Substitutions in a minibinder against an Enterovibrio YfiR family protein

The target, a YfiR family protein from Enterovibrio: MIDLAKRTFSRRISWLLLTTVIMVSLGVRANEFRDEDLKAVYLYRFAFLIDWKTLQPKSGRYEFCSDSDNEVSLRLKDVIAKKPEQAKFNDLVQRYETDLNCHIIYTAETSTQHITTLRTQFPDALIVGEGNEFTANGGMAAFVKMNNRVRPLINLGNLRGVAFSMRSQLLSISIIEEGDNA

The starting 71-residue minibinder: DKKFFLEFLEIAKKKIENYELDENEAFELLDQLIVFEQQFEEDKDDSEEDEEEYQQMDKYIEELIKILLNQ

Predicted structure:
Amino acid sequence: MIDLAKRTFSRRISWLLLTTVIMVSLGVRANEFRDEDLKAVYLYRFAFLIDWKTLQPKSGRYEFCSDSDNEVSLRLKDVIAKKPEQAKFNDLVQRYETDLNCHIIYTAETSTQHITTLRTQFPDALIVGEGNEFTANGGMAAFVKMNNRVRPLINLGNLRGVAFSMRSQLLSISIIEEGDNA
Amino acid sequence: DKKFFLEFLEIAKKKIENYELDENEAFELLDQLIVFEQQFEEDKDDSEEDEEEYQQMDKYIEELIKILLNQ
């Protein structure tokens, strides 16, 4: 009787310890990426989901610009550094070249004045920012969180008059706004 | 809808685990998973099976992002 009880107790404890280790191991593997990583991957992806028409780079390299010194810009720079034949990163804070080109501009600034300045200086670029306020202030596209997932938000009204068009694949992964913003 | 979704998850699993995905293939799969995750969140109930499936999608999205960051 005592030996049978010891065997039953040992099996139960061993099984509980095994299941606990499995559950902990599965949980440890989850969520190792950051929102900034997905934003950087999307920023790079956007250049290939746009029909640039006459703006298509003759060099074959899309130019990605940032005026922000933050983690998204750092991640984007790292992504682009691995793809020198397809992309070039331009730091707008530290560069003073007069012939700087941009296809994609990332900015963390949301003010209407800043957005207007970028759009005036870079009329042929897609300008991407952060949050609903960015598109409300005249921004073309922004990153938002929906159900704890970073998603692109695109305001179609704020894209009027640009020389490029968005491919259906970009629109299909994005939240779409139709409004005119001033 | 759920039968199609589970078949898609099995296809996604095989591609991520058994293939060396090129950049375009990885992005296309990522785009599809993000769209399905949104639709699944709108339609899911609070069952244990639905929560496990949601976590599976989240895992594959993370793996694809890691692949794309390292290419």

The binder's second and third helices lay across a site combining hydrophobic target residues (Phe33, Leu38, Val41, Ile173) with basic ones (Arg45, Arg149, Arg151). All structures and outcomes here were computed, with no experiment behind them. Each mutant was compared with the reference, the best design up to that point.

The first mutant, Ile34Pro, replaced a helix 2 residue resting against the target's Tyr42 and Arg151. The predicted outcome was a loss of affinity. Proline touched target Ile173 instead, and the binder shifted. Lacking a backbone amide hydrogen, proline probably disturbed the helix.

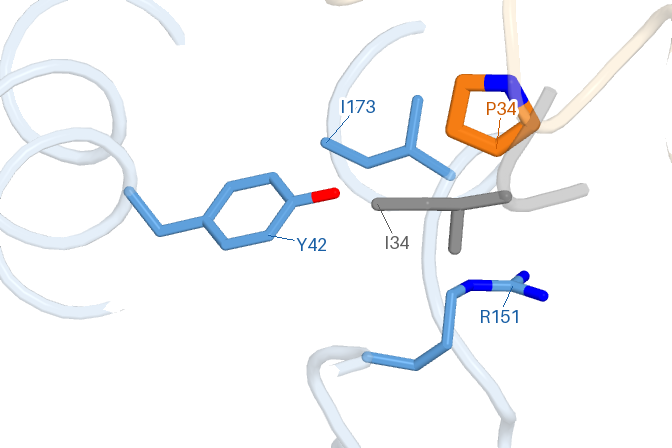
Ile34Pro near Tyr42, Arg151 and Ile173, with the old side chain gray, the new one orange and target residues blue. Only one of the repeated predictions is pictured each time, with dashes for its possible hydrogen bonds; the discussion ignores those that don't recur across predictions.

Glu41Asn/Leu68Val changed a helix 2 contact with target Asn147 and a helix 3 contact with target Val41. The pair left predicted affinity about as it was. Both shorter side chains kept their partners, which may explain the tolerance.

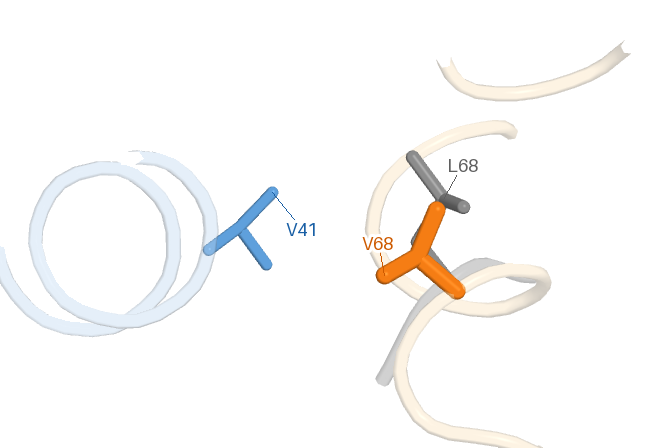
Leu68Val beside target Val41.

Asp31Glu lengthened a helix 2 residue that formed a salt bridge with target Arg45 and touched Ile173. Of the two designs, the mutant was the better predicted binder, and it became the reference. Glutamate gave up the bridge, kept the Ile173 contact and hydrogen-bonded to target Gln169, while binder Asn24 bonded to Arg45. Shedding aspartate, a poor helix former, may have mattered more than any new bond.

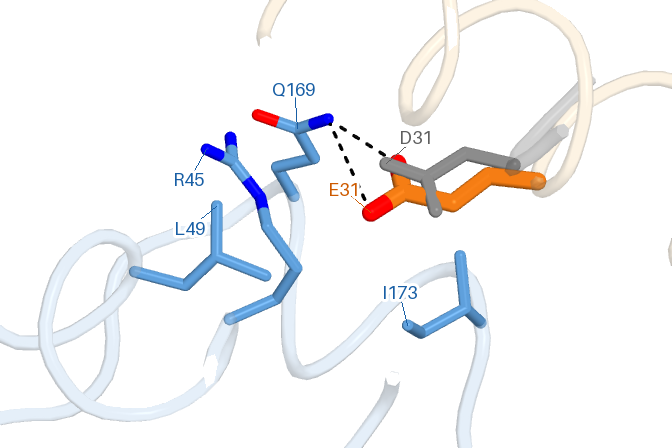
Asp31Glu with target Arg45, Leu49, Gln169 and Ile173.

Ile34Tyr put an aromatic ring where isoleucine now touched target Leu38. With the reference as the baseline, it lowered predicted affinity sharply. Tyrosine added contacts with target Tyr42 and Arg151, but binder Val35 lost Ile173 and binder Gln38 lost its hydrogen bonds to the target. The ring probably crowded its neighbors out of place.

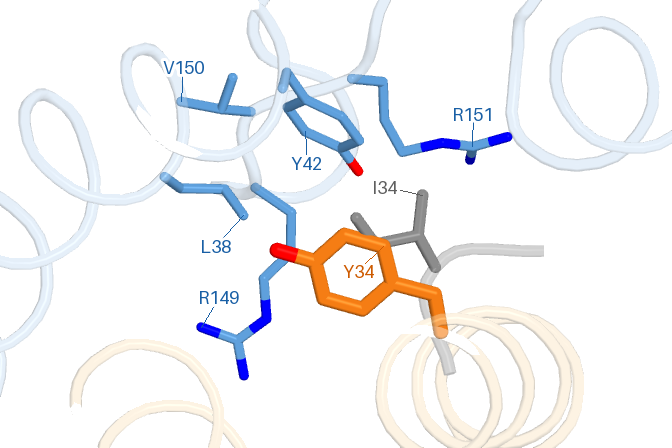
Ile34Tyr among target Leu38, Tyr42, Arg149 and Arg151.

Glu31Ala/Asp58Glu trimmed the residue touching target Gln169 and Ile173 and extended a helix 3 residue bridging to Arg149. Modelled target engagement was comparable to the reference. Alanine still touched Ile173, and Glu58 kept the salt bridge. The lost Gln169 hydrogen bond seemed dispensable, although one substitution could have offset the other.

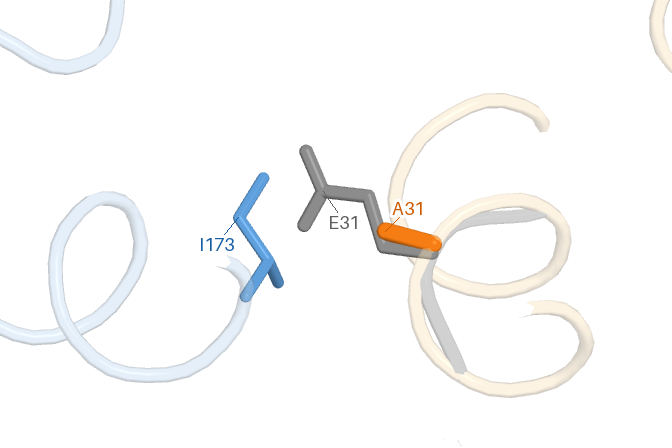
Glu31Ala by target Ile173, with the old binder overlaid on the new pose.

Leu69Met altered a helix 3 residue that lay against target Asp37 and Val41 and hydrogen-bonded through the backbone to Lys82. The prediction was a gain of affinity, and the substitution was carried forward. Methionine kept those interactions and also reached target Arg75 and Val79, suggesting that a long, flexible chain filled this spot better. Binder Asp58 and Glu62 also gained salt bridges to target Arg34.

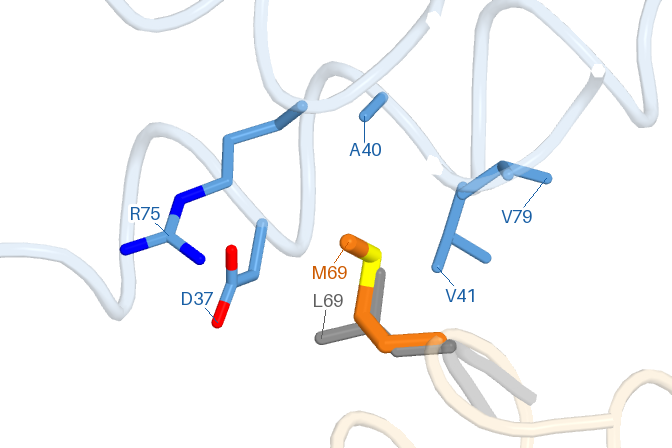
Leu69Met with target Asp37, Val41, Arg75 and Val79.

Gln38Lys replaced a helix 2 residue that only grazed target Met146, Asn147 and Arg151. It left expected affinity essentially unchanged. Lysine leaned on Arg151 and hydrogen-bonded to the backbone of target Ser172 and Ser174. The cost of a positive charge beside an arginine may have cancelled those gains.

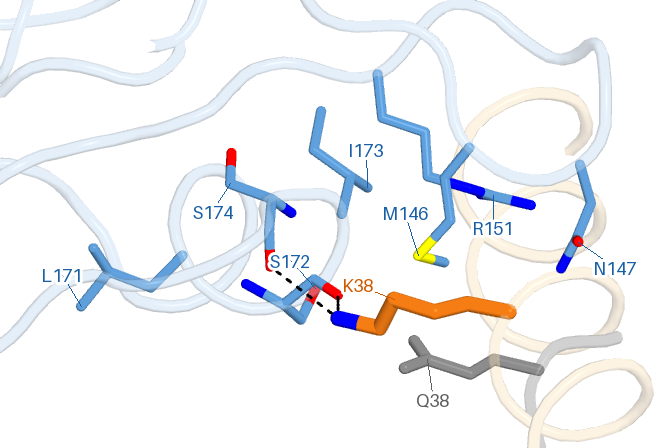
Gln38Lys near target Arg151, Ser172 and Ser174.

Phe27Ile removed a helix 2 ring nestled among target Val41, Tyr42, Arg45 and Leu49. Of the two designs, the reference was by far the better predicted binder. Isoleucine reached only Arg45, and binder Met69 lost target Val41. A smaller, branched side chain apparently could not cover the same broad surface.

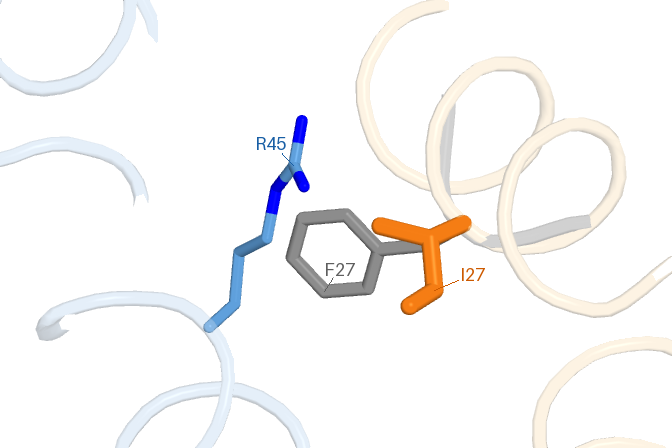
Phe27Ile by target Arg45, with the old binder overlaid on the new pose.

Glu37Lys reversed the charge of a helix 2 residue paired with target Arg149. Against the reference, predicted affinity fell steeply. The binder adopted a different pose, with lysine merely brushing target Asn31, Glu32 and Phe33. Trading attraction for repulsion at Arg149 was the likely cause.

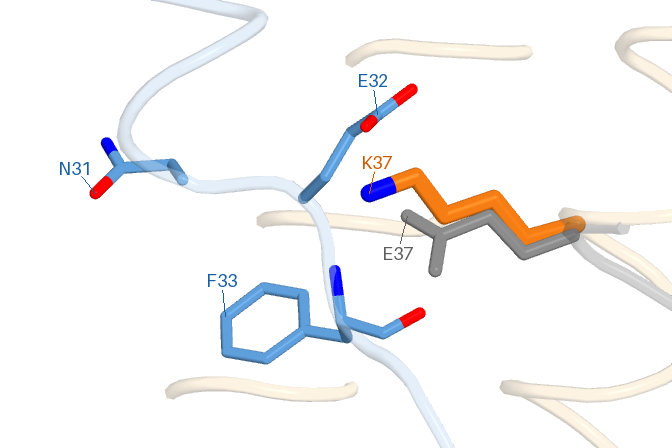
Glu37Lys near target Asn31, Glu32 and Phe33, with the old binder overlaid on the new pose.

Glu62Lys/Ile65Val changed helix 3, where Glu62 formed a salt bridge with target Arg34 and Ile65 touched target Asp37 and Leu38. Modelled engagement improved, making this mutant the reference. Both new residues met target Phe33, and valine kept the isoleucine's partners, though the bridges to Arg34 disappeared. Closer seating against Phe33 may have helped, but neither substitution was tested alone.

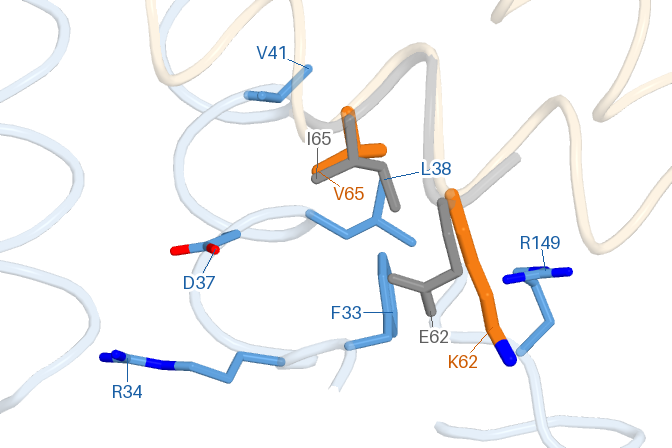
Ile65Val and Glu62Lys with target Phe33, Arg34, Asp37 and Leu38.

Glu37Tyr/Met69Val replaced the glutamate now bridging target Arg149 and Arg151, along with the methionine spanning target Asp37, Val41, Arg75 and Val79. A loss of affinity was predicted. Tyrosine touched Arg149 without any charge pairing, and valine fell short of Val41 and Arg75. Either deficit, or both, could have been responsible.

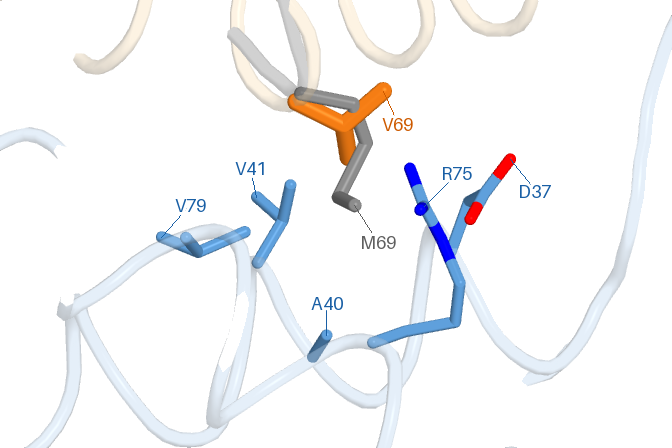
Met69Val with target Asp37, Val41, Arg75 and Val79.

Gln38Lys was then made on the updated reference, where glutamine lightly touched target Arg151 and Ser172. Predicted affinity stayed about where it was. Lysine again met Arg151 and bonded to the backbone of Ser172 and Ser174, so these interactions seemed to bring little net benefit in either background.

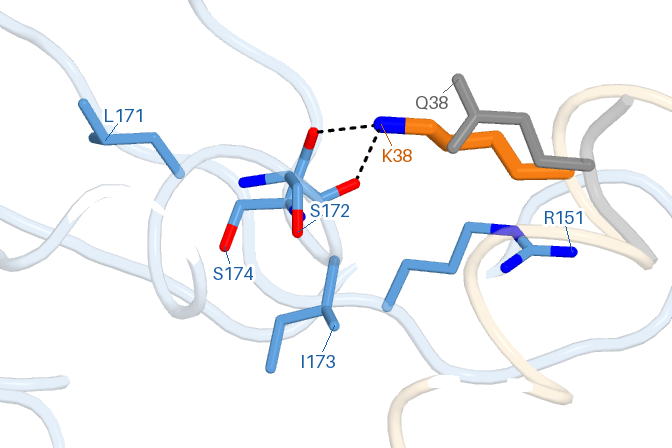
Gln38Lys beside target Arg151, Ser172 and Ser174.

Glu31Leu removed a side chain that by now bridged to target Arg45, hydrogen-bonded to Gln169 and touched Ile173. Neither design was clearly the better predicted binder. Leucine stayed against Gln169 and Ile173, while binder Glu23 and Glu28 took up polar interactions with Arg45 and Gln169, respectively. Such compensation may explain why position 31 needed no charge.

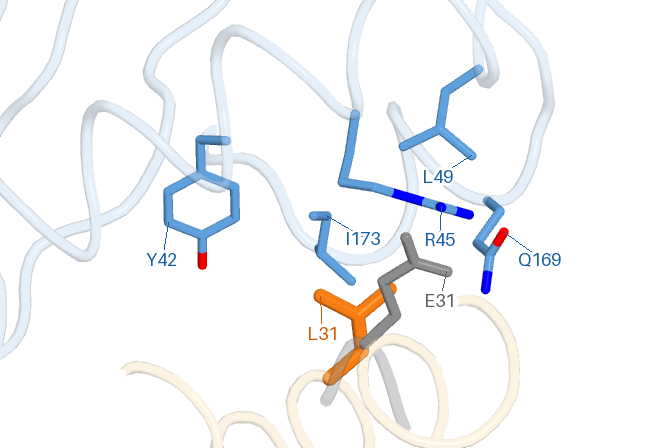
Glu31Leu with target Arg45, Gln169 and Ile173.

Val65Tyr enlarged the helix 3 residue tucked against target Phe33, Asp37 and Leu38. Relative to the reference, it lowered computed affinity greatly. Tyrosine exchanged Asp37 for target Val41, and in helix 2, Ile34 lost target Arg149 and Val35 lost Ile173. The ring was probably too bulky for a spot that had accommodated isoleucine and valine.

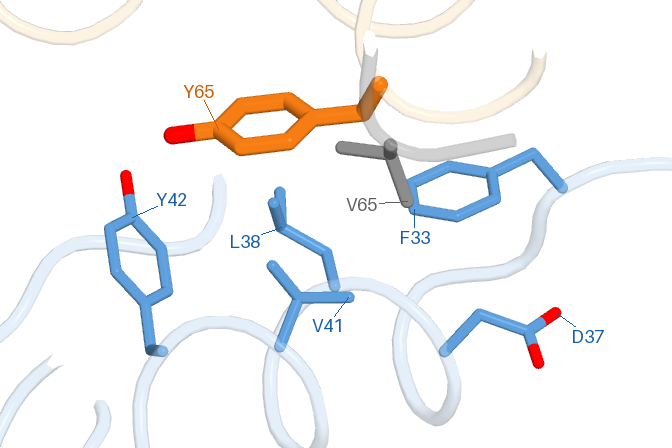
Val65Tyr among target Phe33, Asp37, Leu38 and Val41.

Gln71Met changed the binder's C-terminal residue, which skimmed target Lys82 and Lys83. Modelled engagement was similar to the reference. Methionine made equally faint contact, and binder Met69 lost its backbone hydrogen bond to Lys82. The terminus was probably too peripheral to matter much.

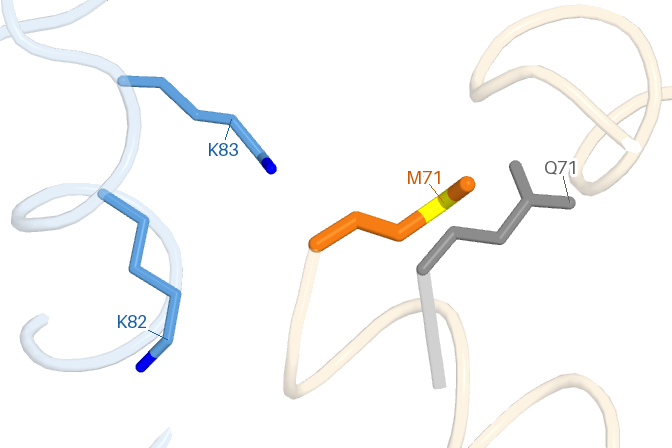
Gln71Met near target Lys82 and Lys83.

The best design overall carried Asp31Glu/Glu62Lys/Ile65Val/Leu69Met and was predicted to bind far better than the start, with a confidently modelled interface.

Its sequence: DKKFFLEFLEIAKKKIENYELDENEAFELLEQLIVFEQQFEEDKDDSEEDEEEYQQMDKYIKELVKILMNQ

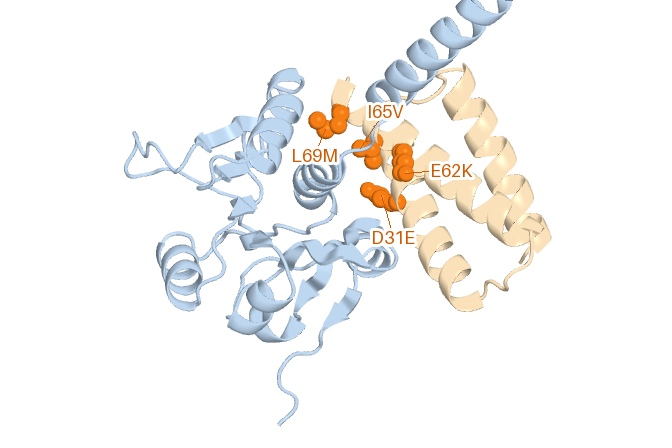
The final complex, with the target pale blue, the binder pale orange and side chains that differ from the start as orange spheres.

For this target, the predictions favor hydrophobic side chains of well-matched size, flanked by acids. On binder helix 2, that means aromatic Phe27 over target Val41 and Arg45, aliphatic Ile34 near Arg151 and Ile173, and acidic Glu37 facing Arg149 and Arg151. Position 31 accepts glutamate or leucine, and perhaps alanine. On helix 3, they favor a long, flexible Met69 reaching target Arg75 and Val79, and compact Val65 with Lys62 against Phe33, the last two supported only as a pair. Position 58 stayed acidic beside target Arg149 throughout, while the changes tried at binder positions 38, 41, 68 and 71 made little difference. The models argue against proline at 34, tyrosine at 34 or 65, swapping the ring at 27 for a smaller branched chain, and a positive charge at 37.